# Side-chain swaps in a nanobody designed against a Pcc1-like subunit

The target is the KEOPS complex Pcc1-like subunit from Haloarcula vallismortis.

Target sequence: MTAPHQTHLTAEYDSTDQARAIERSIRPEIDDIEGDRTTARLCRNGQHVELTVKATDLVALRAGINTWLTLRGVAEDSFAGLQ

Starting nanobody, numbered sequentially along the chain: QVQLVESGGGLVQAGGSLRLSCAVSGRTSSGFVVGWFRQAPGKEREFVATIKWSGRVSLYADSVKGRFTISRDTAKNMVFLQMNSLKIEDTALYYCAVINTDEDTITPLASDFDYWGQGTQVTVSS

Modelled complex:
């Protein structure tokens, strides 16, 4: 897959525990971001959850970013419900 | 209507640092996103970085990740681009841009941005 478009998302959380919980919640869902035109890598660095999205075109890149935003929102809502 | 005024551009030596500012005025919505784009002579406008107004989520172009940091000050209605380890290739006219929408979004695409500033010139010399 040729992926000429790459961008880096960073989401900052209030604690390492929160960032870890969010990362663990999103990781099983990474396949929803990936597709024929998109690949993604998720990692955590301290209080930051980081996503690198590579895509064959800008429309696919935007779609991958938007999917991640949705997954992050669900994960954050679930975390808040456990508090 | 949203109005944008960039400042902080100038001449700087390679390896140096510069901080750009964007003053945002006018009515904003919950989905407010601010970005920086740049254009060198003879080239297409290039995505640099964007941030959601919440300040929690940022996007960076591969070429600036680790060197540039986007941030915002909600009390002053300002967005900043801290540019470190500047390279000659960073020379460009830098634009601040805004999406004023109710959608929860962030994007690297210039075509998604509704309002644009006049630009501030950054020139990196060897």
């Amino acid at each position: 897959m040729t992926a000429p478009h790459q961008t880096h998302l960073t989401a900052e959380y209030d604690s390492t525990d929160q960032a870890r919980a969010i990362e663990r919640s999103i990781r099983p869902e990474i396949d929803d971001i990936e597709g024929d035109r998109t690949t993604a890598r998720l990692c955590r660095n301290g209080q930051h959850v980081e996503l690198t999205v590579k895509a064959t075109d800008l429309v696919a890149l935007r779609a991958g970013i938007n999917t991640w935003l949705t997954l992050r929102g669900v994960a954050e809502d679930s975390f808040a419900g456990l508090q | 209507q949203v109005q944008l005024v960039e400042s902080g551009g100038g001449l700087v030596q390679a390896g140096g640092s510069l901080r750009l500012s964007c003053a945002v005025s006018g009515r904003t919505s919950s989905g407010f996103v601010v970005g920086w784009f740049r254009q060198a002579p003879g080239k297409e406008r290039e995505f640099v970085a964007t941030i959601k107004w919440s300040g929690r989520v940022s996007l960076y172009a591969d070429s600036v990740k680790g060197r540039f940091t986007i941030s915002r000050d909600t009390a002053k209605n300002m967005v900043f681009l801290q540019m470190n380890s500047l390279k000659i290739e960073d020379t460009a006219l830098y634009y601040c841009a805004v999406i004023n929408t109710d959608e929860d979004t962030i994007t690297p695409l210039a075509s998604d941005f509704d309002y644009w500033g006049q630009g501030t010139q950054v020139t990196v010399s060897s």

Every structure and binding outcome here is computed, and none has been measured.

## L59→I/T107→N

Binder L59, in CDR2, rests against target L9 and I65, while T107, in CDR3, only grazes target R62. Does L59→I/T107→N impair binding?

Yes, predicted binding falls far below that of the starting design, our reference, and no reliable pose emerges. Isoleucine branches closer to the backbone than leucine and may fit poorly, but either swap could be responsible.

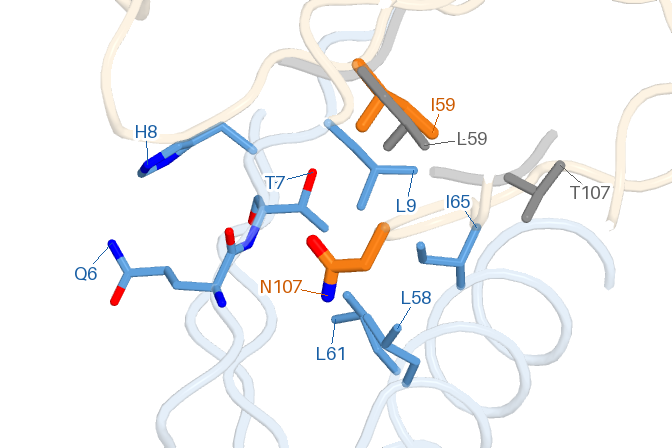
L59→I/T107→N laid onto the reference pose near target L9, L61 and I65, with old side chains gray, new ones orange and target residues blue. The close-ups each come from a single predicted structure, whose polar contacts are dashed; a bond that most other predictions lack is treated as absent in the text.

## R56→W/L59→Y

In CDR2, R56 pairs its backbone with that of target E12, and L59 touches target L9 and I65. How does binding shift, if at all, with R56→W/L59→Y?

It shifts sharply downward in the prediction, leaving the binder's placement uncertain. One or both aromatic rings may be too bulky beside the target's strand.

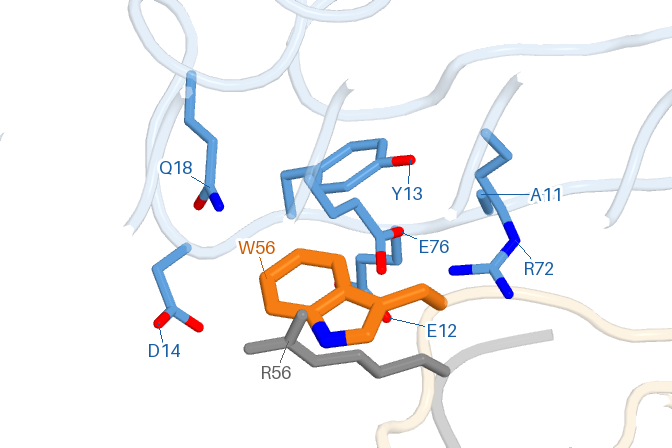
R56→W near target E12, D14 and R72.

## R56→S/L109→H

Binder R56 has that backbone link to target E12, and L109, in CDR3, leans on target L58 and R62. Does R56→S/L109→H help or harm?

It harms predicted binding greatly, and no convincing complex forms. Serine removes a positive charge near an acidic residue and histidine makes a nonpolar contact more polar, so either could matter.

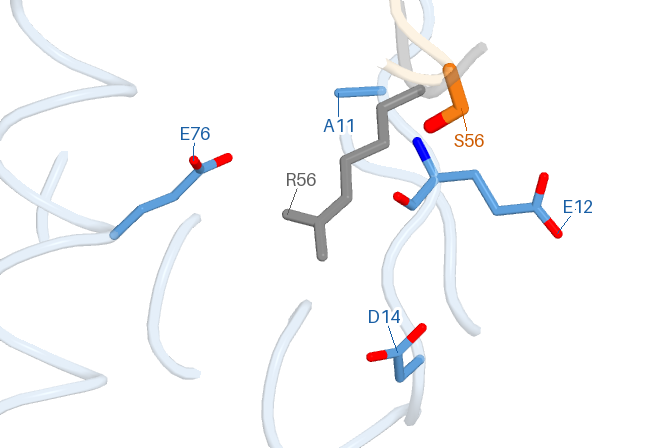
R56→S laid onto the reference pose near target E12 and D14.

## P108→M

P108, in CDR3, sits against L61 and I65 on the target's helix. Any benefit from P108→M?

None. Here it is a large predicted liability, with no dependable pose. Proline may help shape the loop in this version of the binder, but there are no new contacts to confirm that.

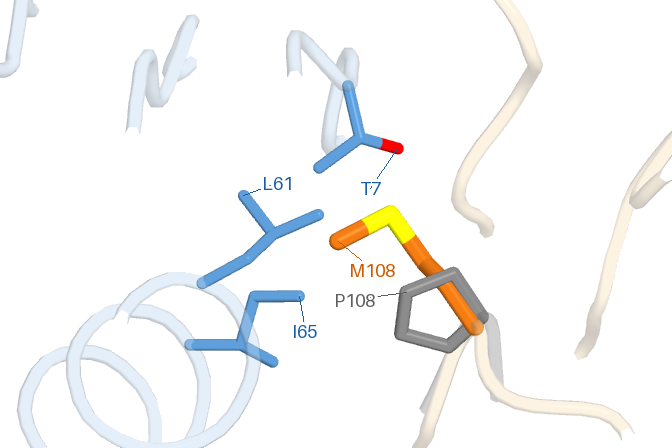
P108→M laid onto the reference pose near target T7, L61 and I65.

## G55→L

G55, in CDR2, makes no lasting contact with the target. Does G55→L impair binding?

No, it improves predicted binding, and this mutant becomes the reference. L55 lies against target R72, and binder R56 gains a salt bridge to target E12, although binder L59 and L109 lose touch with target I65 and R62, respectively. Leucine may help by covering the hydrocarbon part of arginine, or by steadying the loop so that R56 meets its partner.

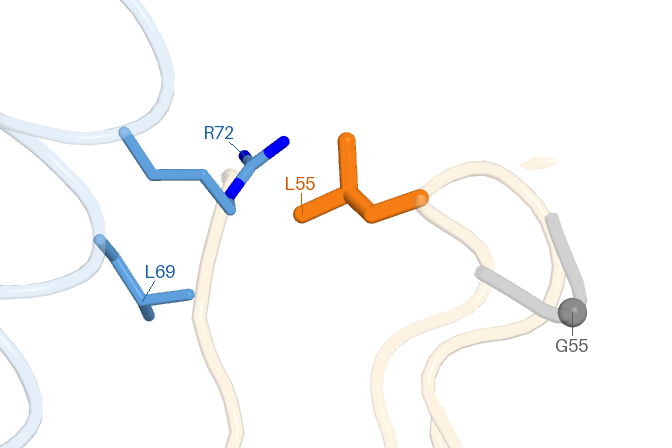
G55→L near target L69 and R72, with the earlier binder laid onto the mutant's pose.

## R56→N

Binder R56 now holds target E12 through both backbone and charge. Which way does binding move, if at all, with R56→N?

It moves steeply downward in the model. N56 keeps the backbone pairing but trades the salt bridge for a hydrogen bond. Elsewhere, binder D104 forms a salt bridge with target R72, and binder L109 regains target R62. Those gains fail to compensate, which suggests that arginine's charge and reach matter.

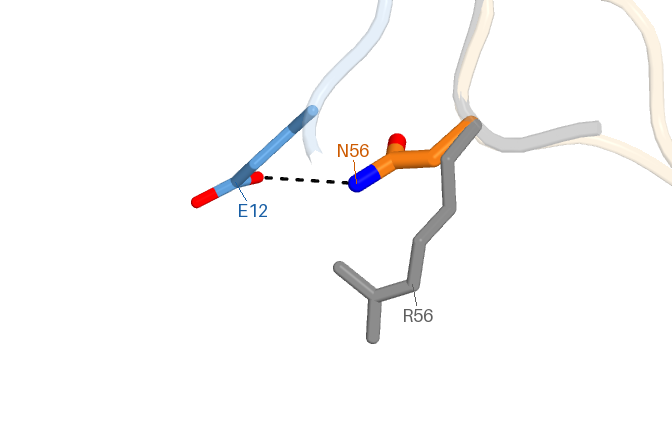
R56→N beside target E12.

## P108→D/L109→R

In the reference, binder P108 touches target I65 and binder L109 touches target L58. Is P108→D/L109→R a help or a harm?

A severe harm, by prediction, and the pose is unresolved. Both swaps bring charges to nonpolar helix residues, where shedding water is probably costly.

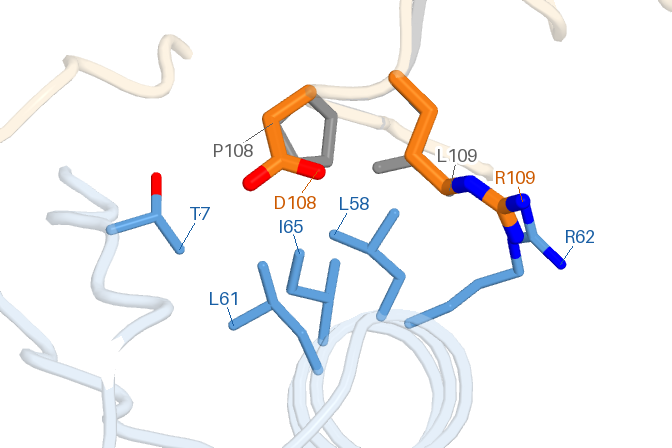
P108→D/L109→R laid onto the reference pose near target L58, L61, R62 and I65.

## L59→F

Binder L59 nestles against target L9. Is anything gained from L59→F?

No. Computed binding is far worse, with no trustworthy placement. Phenylalanine is also nonpolar, so size or shape is the likely problem, consistent with the mutants that carry isoleucine or tyrosine here.

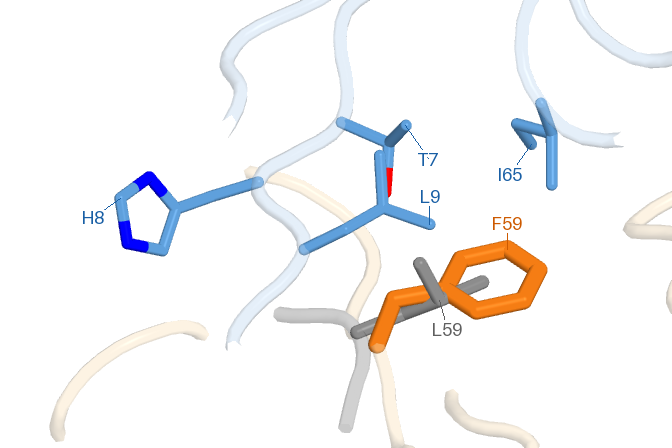
L59→F near target L9 and I65.

## S58→I

S58, in CDR2, hydrogen-bonds backbone to backbone with target T10. Does S58→I weaken binding?

Yes, predicted binding is much weaker. I58 keeps the bond and adds packing against T10. Binder L59, P108 and L109 pick up target I65, L61 and R62, respectively, while binder L55 leaves target R72. These contacts do not explain so large a drop.

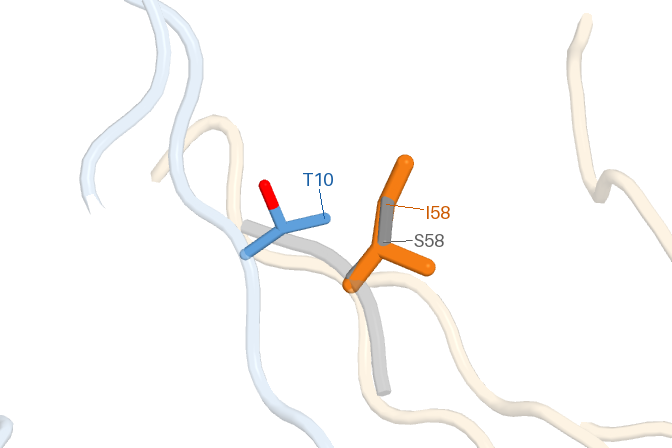
S58→I beside target T10.

## S58→K

Take binder S58 again, paired with target T10. What happens to binding with S58→K?

The prediction drops a long way, and the binder finds no clear pose. With both a nonpolar and a charged replacement faring badly, serine's small size or its hydroxyl may be what counts.

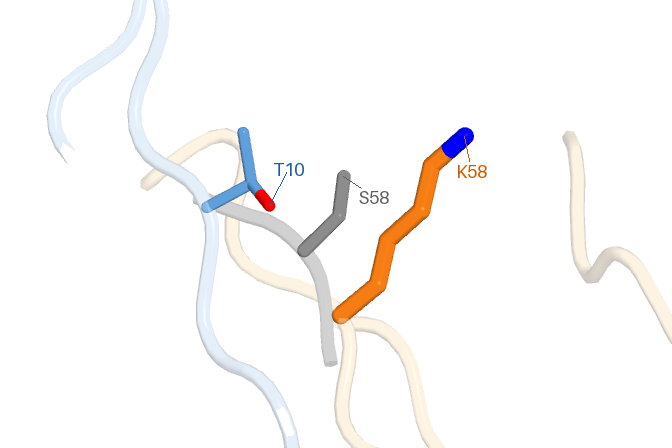
S58→K beside target T10.

## R56→I

Binder R56 offers target E12 a backbone hydrogen bond and a salt bridge. Does R56→I help or hurt?

It hurts modelled binding badly, leaving no reliable complex. Like asparagine, tryptophan and serine, isoleucine has no positive charge, a plausible common thread.

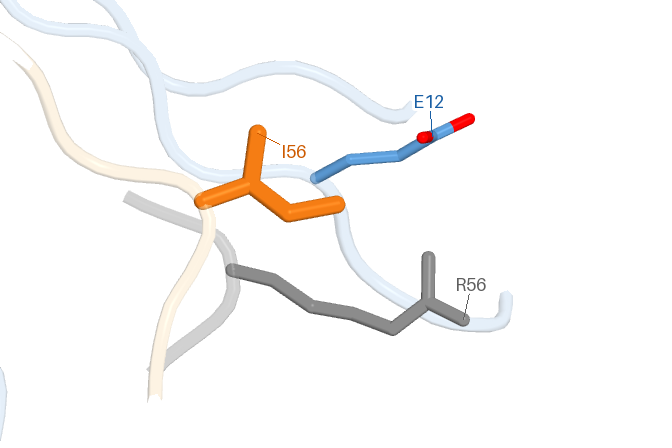
R56→I beside target E12.

## D112→V

D112, in CDR3, forms a salt bridge with target R62. Any advantage in D112→V?

None. It carries a heavy predicted penalty, and the pose is uncertain. Valine cannot balance arginine's charge, so the salt bridge probably helps anchor the loop.

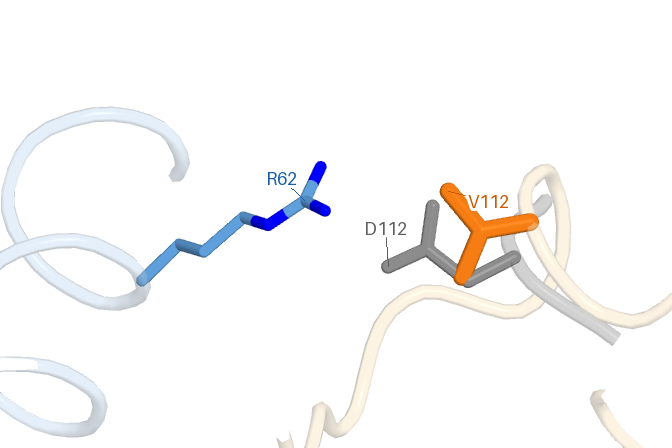
D112→V beside target R62.

## L109→M

Binder L109 lies against target L58. Does L109→M impair binding?

No, predicted binding is about the same, and the reference keeps leucine. M109 also touches L58. A flexible nonpolar chain of similar size apparently does the same job, which histidine and arginine may not.

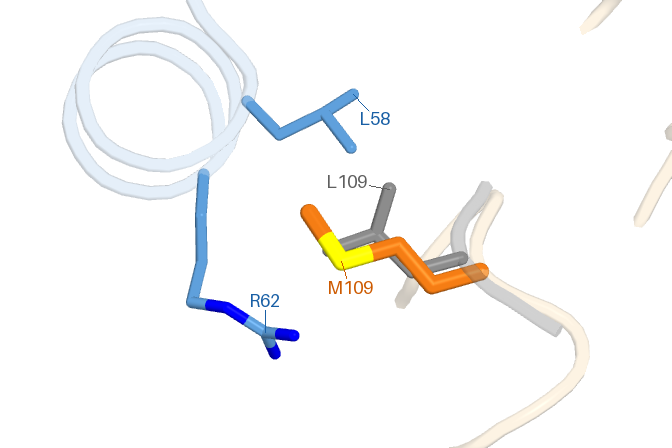
L109→M near target L58 and R62.

## I106→Y/D112→G

In CDR3, I106 contacts target L69, and D112 pairs with target R62. How does binding respond to I106→Y/D112→G?

It is predicted to fall sharply, without a settled pose. Losing the salt bridge could suffice, as D112→V suggests, so we learn little about the tyrosine.

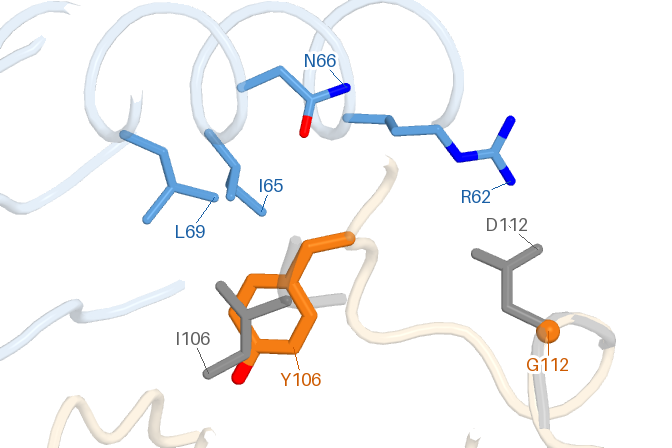
I106→Y/D112→G laid onto the reference pose near target R62, N66 and L69.

## V57→I/P108→M

V57, in CDR2, touches target A11, W68 and R72, and binder P108 touches target I65. Does V57→I/P108→M help or harm?

It helps predicted binding, and both swaps join G55→L in the reference. I57 keeps valine's partners and also reaches target L9, while M108 spreads across target T7, L61, R62 and I65. Binder K52, R56 and L59 gain packing against target L69, E12 and I65, respectively. Binder L55 loses target R72, and binder I106 loses target L69.

The larger nonpolar side chains plausibly fill the space between strand and helix better. Yet P108→M alone fares far worse in the starting design. Its effect may depend on L55 or I57, or I57 may outweigh its cost, so neither swap can take the credit.

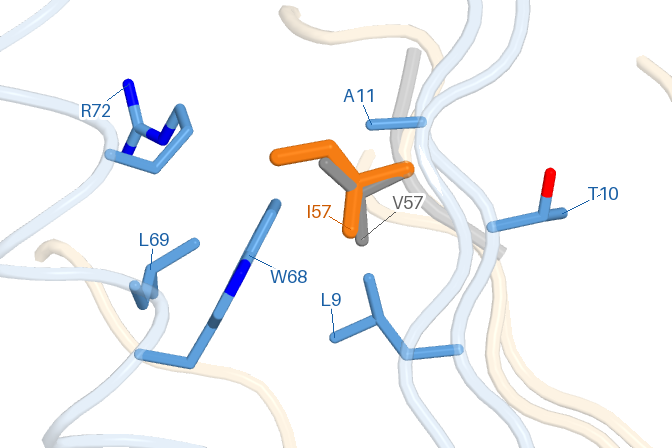
V57→I near target L9, A11, W68 and R72.

## T105→Y

T105, in CDR3, just brushes target N66 and L69. Any benefit from T105→Y?

Yes, a predicted benefit, and the swap is kept. Y105 lies against target R62 and N66, and binder I106 recovers target L69. The broad ring probably covers helix surface that threonine is too short to reach.

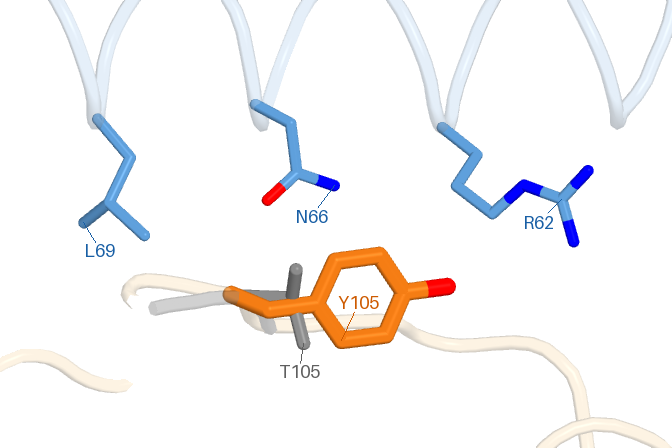
T105→Y near target R62, N66 and L69.

## What this target wants from a binder

The best design carries G55→L/V57→I/T105→Y/P108→M. It is predicted to bind far better than the starting nanobody, with a confidently modelled interface.

Final sequence: QVQLVESGGGLVQAGGSLRLSCAVSGRTSSGFVVGWFRQAPGKEREFVATIKWSLRISLYADSVKGRFTISRDTAKNMVFLQMNSLKIEDTALYYCAVINTDEDYITMLASDFDYWGQGTQVTVSS

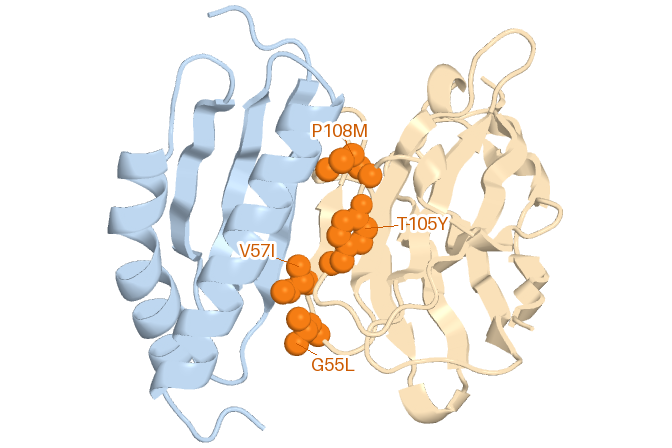
The whole final complex, with the target pale blue, the binder pale orange and the side chains of G55→L/V57→I/T105→Y/P108→M as orange spheres.

The predictions favor backbone pairing along the target's strand, with binder R56, S58 and Y60 facing target E12, T10 and H8. Framework D62 adds hydrogen bonds to target Q6 and H8. In CDR2, they favor serine at 58, leucine at 59 and arginine at 56, which in the final model forms salt bridges with target E12 and D14. Leucine is preferred to glycine at 55, although its own contact does not persist.

Along the target's helix, they favor mostly nonpolar packing flanked by charge pairs. That means tyrosine at binder position 105, leucine or methionine at 109, and I57 together with M108. Acidic binder D112 meets target R62, and in the final model binder D104 meets target R72.

They argue against removing the charge at binder 56 or 112, enlarging 58, putting an aromatic ring at 59, or charging 108 and 109 together. Extra contacts alone do not ensure better predicted binding, and each swap has to be judged in the sequence that surrounds it.